The starting design was a nanobody that sat against a eukaryotic Arf family GTPase, laying its CDR3 loop along an exposed strand and the loop before it, while CDR1 and CDR2 reached toward a neighboring acidic helix. All structures and binding outcomes here were predicted by computer, not measured.

Target: MGQAFSFGNIFSKLWGTNKEIRILILGLDGAGKTTILYRLQMGEVVTTKPTIGFNVETLKYKNITLNIWDLGGQTSIRPYWRCYYSNTSAVIFVVDSTDKDRIDTACKELHQMLKEEELQDSALLVFANKQDQPGAMTAAEVSQALSLTDLKDRSWSIVASSAIKGEGLTEGLDWLMDVIKDEQL

Starting nanobody: QVQLQESGGGLVMTGGSLRLSCAVSGRSISRFDMAWFRQAPGKEREFVSGMRGRSGSTYSADSVKDRFTISRDKTKNTVYLQMNSLKPEDTAVYYCAAVGISPYYAINNPEDFAYWGQGTQVTVSS

Predicted starting complex, target first:
Amino acid sequence: MGQAFSFGNIFSKLWGTNKEIRILILGLDGAGKTTILYRLQMGEVVTTKPTIGFNVETLKYKNITLNIWDLGGQTSIRPYWRCYYSNTSAVIFVVDSTDKDRIDTACKELHQMLKEEELQDSALLVFANKQDQPGAMTAAEVSQALSLTDLKDRSWSIVASSAIKGEGLTEGLDWLMDVIKDEQL
Amino acid sequence: QVQLQESGGGLVMTGGSLRLSCAVSGRSISRFDMAWFRQAPGKEREFVSGMRGRSGSTYSADSVKDRFTISRDKTKNTVYLQMNSLKPEDTAVYYCAAVGISPYYAINNPEDFAYWGQGTQVTVSS
Repeated sequence: MGQAFSFGNIFSKLWGTNKEIRILILGLDGAGKTTILYRLQMGEVVTTKPTIGFNVETLKYKNITLNIWDLGGQTSIRPYWRCYYSNTSAVIFVVDSTDKDRIDTACKELHQMLKEEELQDSALLVFANKQDQPGAMTAAEVSQALSLTDLKDRSWSIVASSAIKGEGLTEGLDWLMDVIKDEQL
Repeated sequence: QVQLQESGGGLVMTGGSLRLSCAVSGRSISRFDMAWFRQAPGKEREFVSGMRGRSGSTYSADSVKDRFTISRDKTKNTVYLQMNSLKPEDTAVYYCAAVGISPYYAINNPEDFAYWGQGTQVTVSS
């Protein structure tokens, strides 16, 4: 809680398997994805630039691969996103809970992405992030704005979080690791 | 596409037993919370018994909890409802239902479920 401890040990539930586990961490810019990545303290982060305007941060440790990038931007880069969808076990979608102006944009990007055939079997964890800030939408309000209850054919959950304080991350990641283990092992 | 098919219904005497089956195709039952509902003539559909796909925890309506048991066989991708000590009041069409795993769906609320079987008739005679 508020400590700079590594949360990467939660992934140890999956380390003893023979299966490659691929997870995407996505969301609009400024949602807090990078802060979550640093708190994992699991392996070395490598940045790749598949094309101009598209940067991907990759964290690979044991059988776990995390790919992180910002949703949005020019439509010309969207075909390059598809290169990362194959064999994805889960998507972590990070939302700035204070950014009411862009929550509808986040909703559209999320649902458009989830329609991709390559992602139909992936689980979804949403972090309603930045709960440490005044005026943050509750997890229930974010869930409604993102229409998460429409996702009845997919495993999903939403957790309130503050990446800066390290709150909520363990709860969300524990749920996700259990779902991946149950669905793929 | 996910499909649910119930079987095992029929006519049984009071005090008898039946086992209902729900065969699921299109996706592993491990990806779903599963439940049985029933609907008697002129009544609303009511929860009977359910199982959380992740934990395997089971829940049953008070009226059946000592008599009915939900179970599953992951290798056959099938969910079962063992019904013992049947009463005339148990006469209904029994439906199997499935929904994606989320802590935000209630196991006993039919409005939360996405997939439904066609139903199988259970008739308990005196």

Numbering runs sequentially along each chain, not by an antibody scheme. Every mutation was made in the nanobody, on the best design so far, called the template.

V99F enlarged a CDR3 valine that rested against target Lys152. On this prediction, the mutation would weaken binding. The variant could not be placed reliably, so crowding by the ring was only a possible cause.

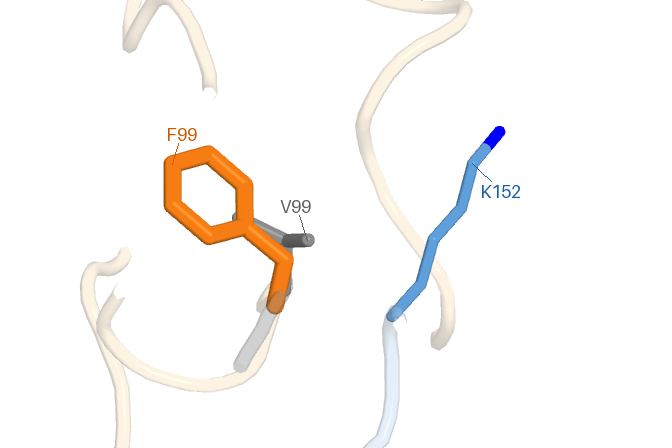
V99F beside target Lys152, with the old side chain gray, the new one orange and target residues blue. Only one of the repeated predictions is pictured each time, with dashes for its possible hydrogen bonds; the discussion ignores those that don't recur across predictions.

S102L replaced a CDR3 serine that touched target Trp156 and hydrogen-bonded to its backbone. Computationally, this variant bound less well than the template. No dependable pose emerged, but leucine lacks a hydroxyl and presumably forfeited that bond.

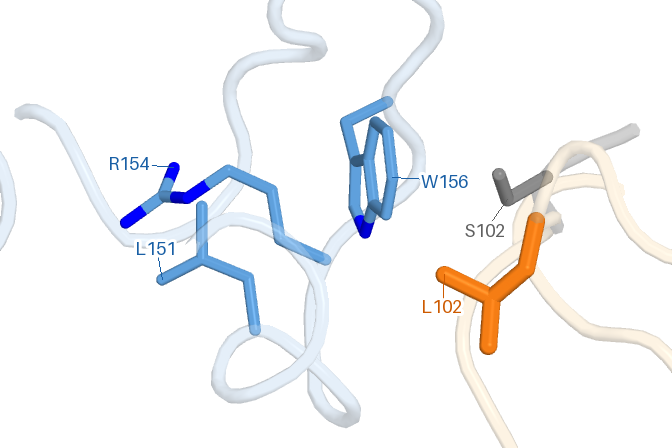
S102L near target Leu151, Arg154 and Trp156.

I101K put a charge where a CDR3 isoleucine paired, backbone to backbone, with target Trp156. The nanobody ended up with far worse predicted binding. Its placement was uncertain, leaving no contacts to explain the drop.

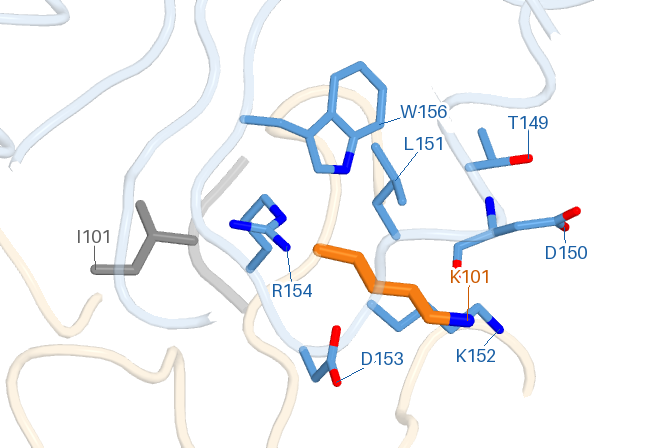
I101K, overlaid on the earlier design's pose, near target Lys152, Arg154 and Trp156.

A114Y enlarged a CDR3 alanine that lay against target Lys152. The prediction was stronger binding, and this variant became the template. Tyr114 met the same lysine, probably offering more surface to its long hydrocarbon stem.

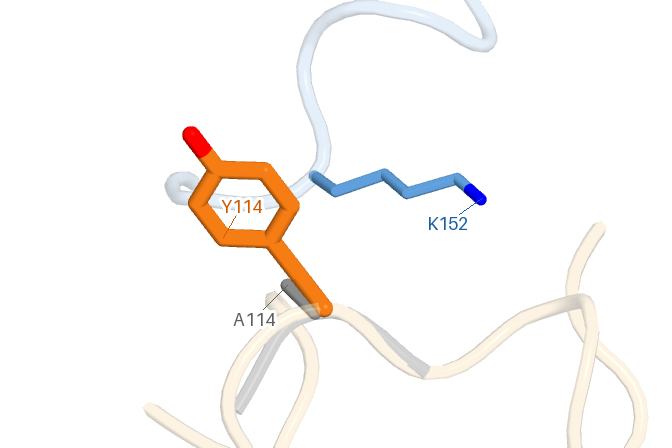
A114Y beside target Lys152.

I101A trimmed the isoleucine, which now touched target Ser155 besides pairing with Trp156. In the calculation, the variant compared unfavorably with the template. Ala101 only grazed target Arg154, Ser155 and Trp156, and nanobody Arg54 lost its packing against target Asp178, suggesting a looser fit.

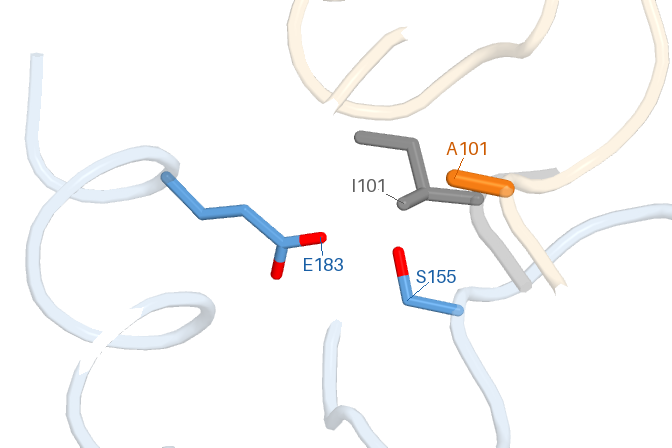
I101A near target Ser155 and Glu183.

G100P and Y104W came together in CDR3. Gly100 had shared a backbone hydrogen bond with target Lys152, while Tyr104 had lain along target Trp156, Ser157 and Ile158, bonding to the Ile158 backbone. Modelled binding ended up far worse, with no trustworthy pose. Proline cannot donate a backbone hydrogen bond and tryptophan lacks tyrosine's hydroxyl, so either could have been responsible.

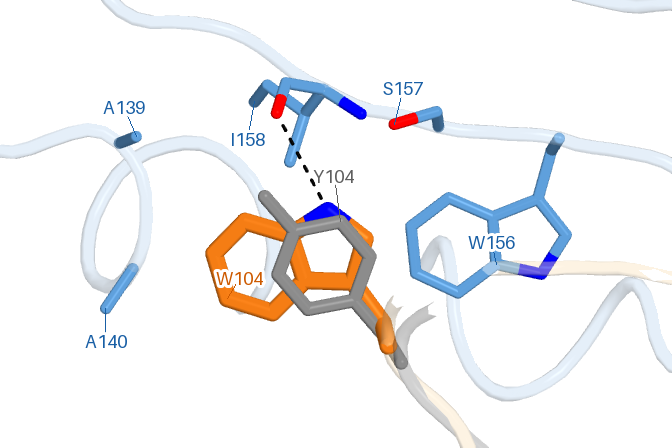
Y104W near target Trp156, Ser157 and Ile158.

R54P, replacing a CDR2 arginine that touched target Asp178 and Asp182, was combined with I101A beside target Ser155. On this prediction, the pair would strengthen binding, and both were carried forward. Pro54 settled against target Asp178 and Val179, Ala101 kept the backbone pairing, and nanobody Lys74 gained a salt bridge to target Asp182. Since I101A alone had hurt, the benefit probably depended on proline, whose compact ring may have suited the helix surface.

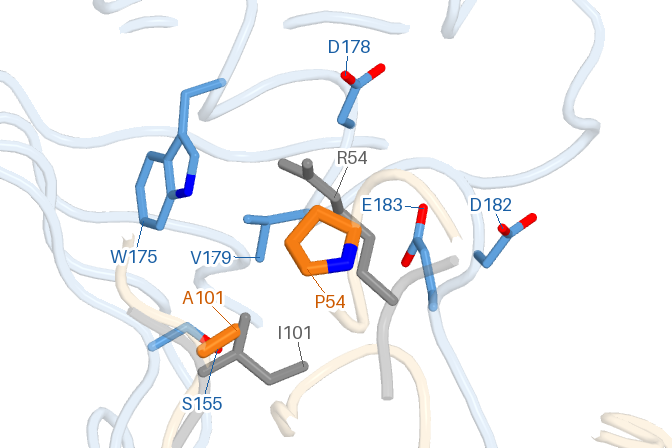
R54P and I101A near target Ser155, Asp178, Val179 and Asp182.

P103D and D112Y changed a CDR3 proline lying against target Ser157 and Trp175, and an aspartate that only brushed target Lys152. Computationally, the variant bound far less well than the template. Asp103 held no lasting contact, Tyr112 remained marginal, and nanobody Tyr105 and Glu111 lost contacts with target Lys152. A charge beside the tryptophan ring may have been costly, though neither mutation was tested alone.

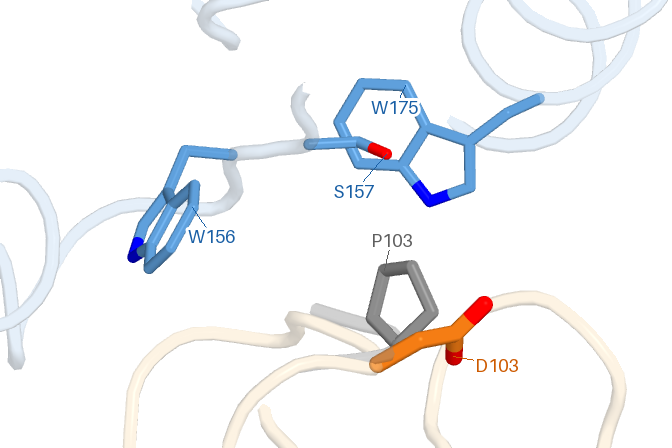
P103D near target Trp156, Ser157 and Trp175.

S102P and Y114F altered the serine bonded to target Trp156 and the tyrosine touching target Lys152 and Asp153. Predicted binding came out far worse, and the pose was unresolved. Losing the serine's hydrogen bond would fit the S102L result, but Y114F could also have contributed.

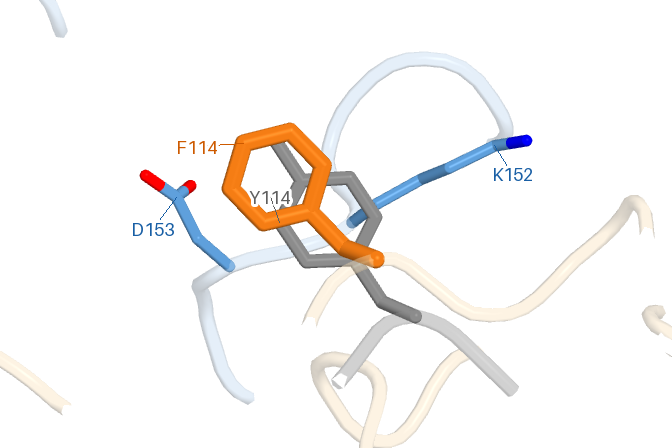
Y114F beside target Lys152 and Asp153.

Y104F removed the hydroxyl that bonded to the backbone of target Ile158. Binding was predicted to be about the same, and the template stayed. Phe104 lay along target Trp156, Ser157 and Ile158, suggesting that the ring mattered more than the hydrogen bond.

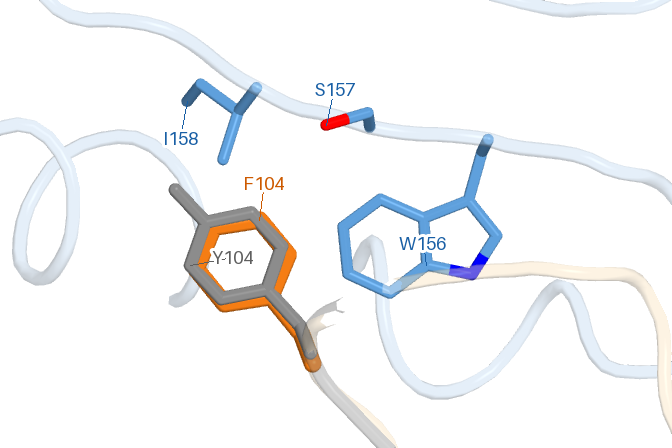
Y104F beside target Trp156, Ser157 and Ile158.

A101R placed a long, charged side chain where alanine made only its backbone bond to target Trp156. Computationally, the variant bound comparably to the template, which was retained. Arg101 kept that bond, touched target Ser155 and formed a salt bridge with Asp182. Contacts shifting elsewhere may have offset these gains. Its tolerance also argued against blaming charge alone for I101K, although the templates differed.

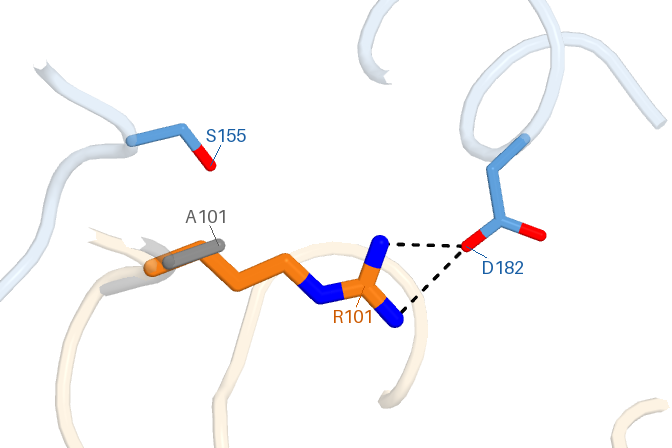
A101R near target Ser155 and Asp182.

P54L exchanged the CDR2 proline resting on target Asp178 and Val179. The nanobody ended up binding worse in the model. Leucine reached the same residues, but nanobody Asn77 and Pro103 lost touch with target Leu185 and Trp175, respectively. Proline's value may therefore have lain in shaping the loop.

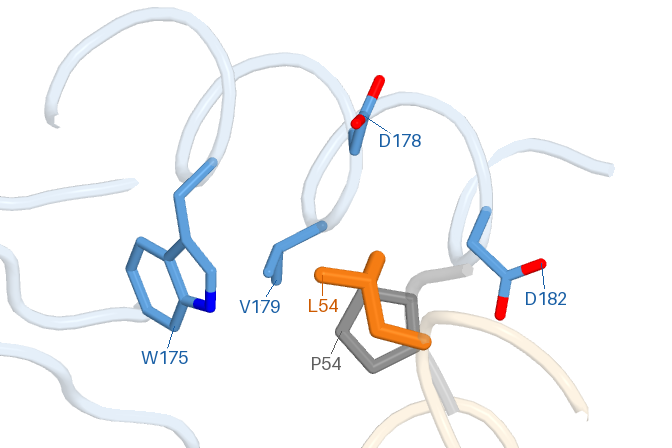
P54L near target Trp175, Asp178, Val179 and Asp182.

Y114H put a smaller, more polar ring where tyrosine contacted target Lys152 and Asp153. On this prediction, it would make little difference to binding, and tyrosine was kept. His114 retained only the lysine contact, suggesting that a ring against Lys152 was sufficient.

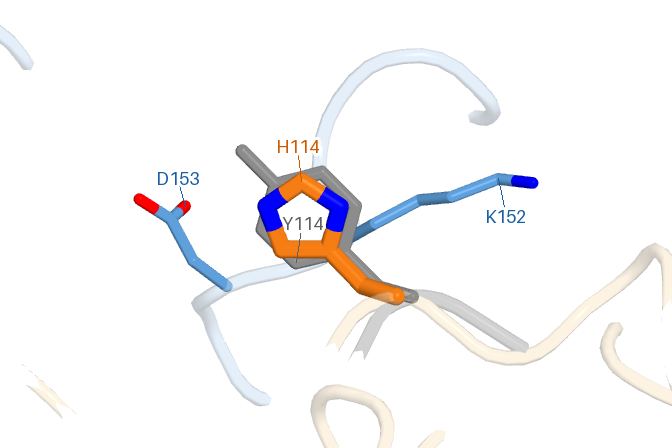
Y114H beside target Lys152 and Asp153.

G53S added a side chain to a CDR2 glycine with no persistent target contact. Computed binding compared favorably with the template, and the mutation was adopted. Ser53 merely skimmed target Asp182, but nanobody Pro54 now touched that aspartate, and Ser28 and Arg31 in CDR1 gained contacts with target Glu183. The effect was probably indirect, perhaps through a less flexible CDR2.

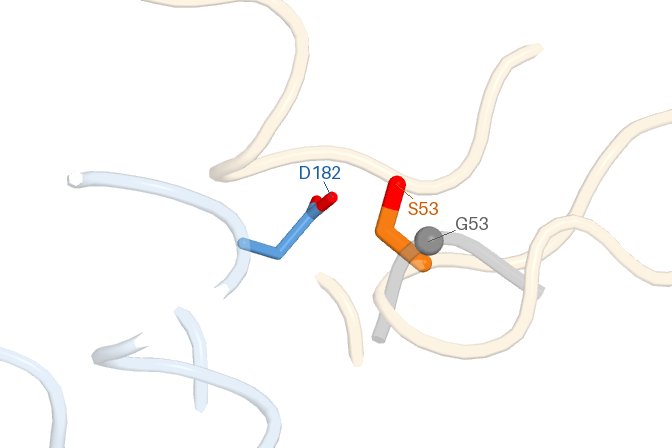
G53S near target Asp182.

R31L replaced a CDR1 arginine that touched target Glu183 and hydrogen-bonded to Ser155 and the Asp121 backbone. Predicted binding ended up better, making this the template. Leu31 kept the bond from its own backbone to Ser155 and nestled against Asp121 and Glu183, while nanobody Ser30 also reached that glutamate. Despite the acidic surroundings, fit apparently counted for more than positive charge.

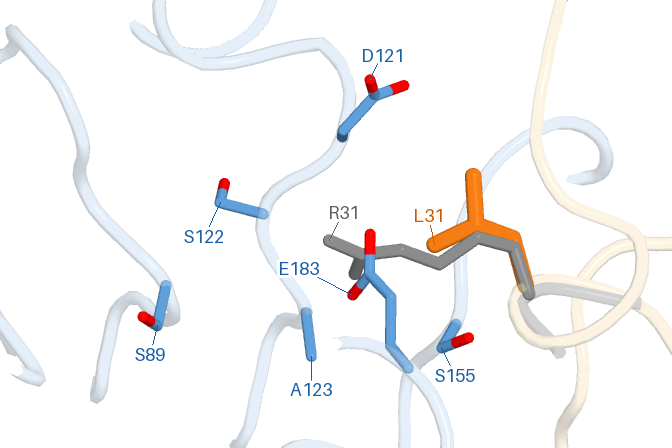
R31L among target Asp121, Ser155 and Glu183.

Y104P removed the aromatic ring lying on target Trp156 and Ile158. The prediction was much weaker binding. Pro104 reached only Trp156, and nanobody Leu31 lost its bond to target Ser155. Given that phenylalanine had been tolerated, the missing ring or proline's backbone constraint was the likely cause.

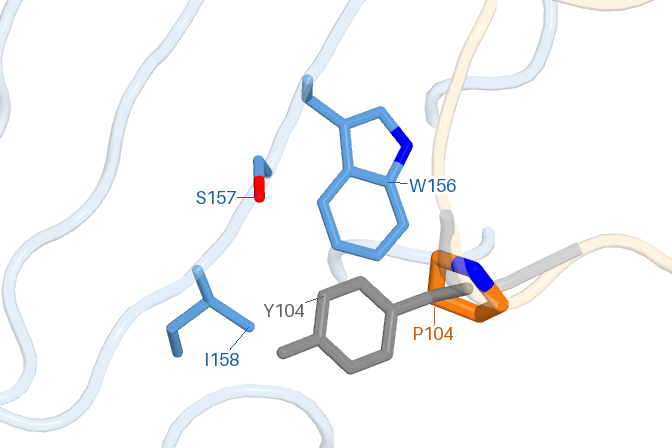
Y104P beside target Trp156, Ser157 and Ile158.

A101N introduced an amide where alanine touched target Ser155 and paired with Trp156. Computationally, the variant bound less favorably than the template. Asn101 kept both contacts and added a hydrogen bond to Ser155, but nanobody Ser30 lost one to target Asp182. The new bond may not have repaid that disturbance.

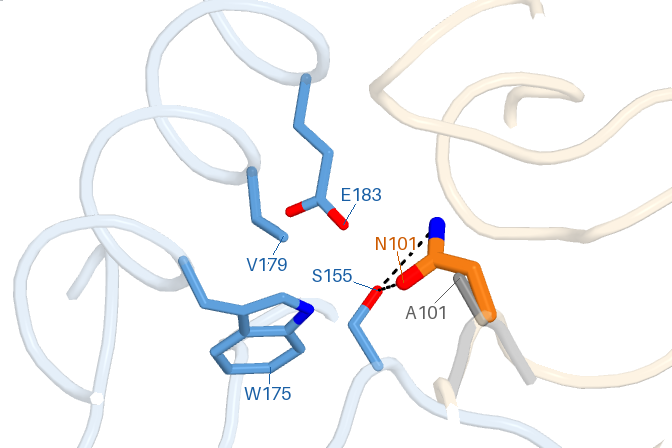
A101N near target Ser155, Trp175, Val179 and Glu183.

The best design overall carried R31L, G53S, R54P, I101A and A114Y. It was predicted to bind far better than the starting nanobody, with a confidently modelled interface.

Final nanobody: QVQLQESGGGLVMTGGSLRLSCAVSGRSISLFDMAWFRQAPGKEREFVSGMRSPSGSTYSADSVKDRFTISRDKTKNTVYLQMNSLKPEDTAVYYCAAVGASPYYAINNPEDFYYWGQGTQVTVSS

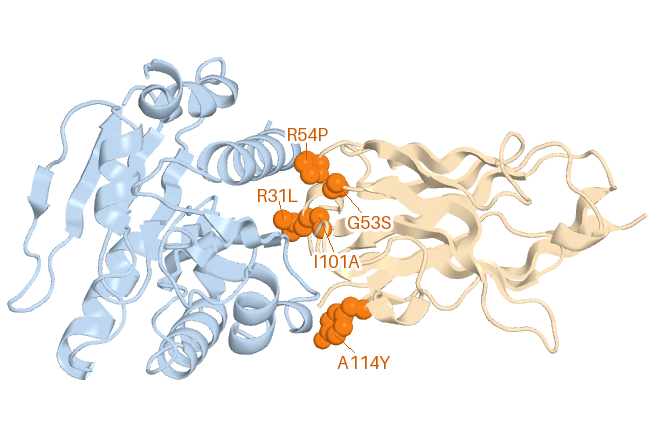
The final complex, with the target pale blue, the nanobody pale orange and the mutated side chains as orange spheres.

Taken together, the predictions favored a CDR3 whose backbone at positions 100 and 101 paired with target Lys152 and Trp156. They favored keeping Ser102 for its hydrogen bond, tyrosine or phenylalanine at 104 along the strand, and tyrosine or histidine at 114 against target Lys152. Nanobody Tyr105 also bridged target Thr149, Lys152 and Trp156, but was never varied. Position 101 depended on context, with alanine and arginine performing alike once Pro54 was present. Facing the acidic helix, the preferred nanobody residues were Leu31, Ser53 and Pro54, all uncharged, while framework Arg72 and Lys74 supplied salt bridges to target Asp182.

The predictions disfavored phenylalanine at 99, leucine at 54 or 102, lysine or asparagine at 101, and proline at 104. Proline at 100 or 102, tryptophan at 104 and aspartate at 103 also looked risky, although each was seen only alongside another mutation.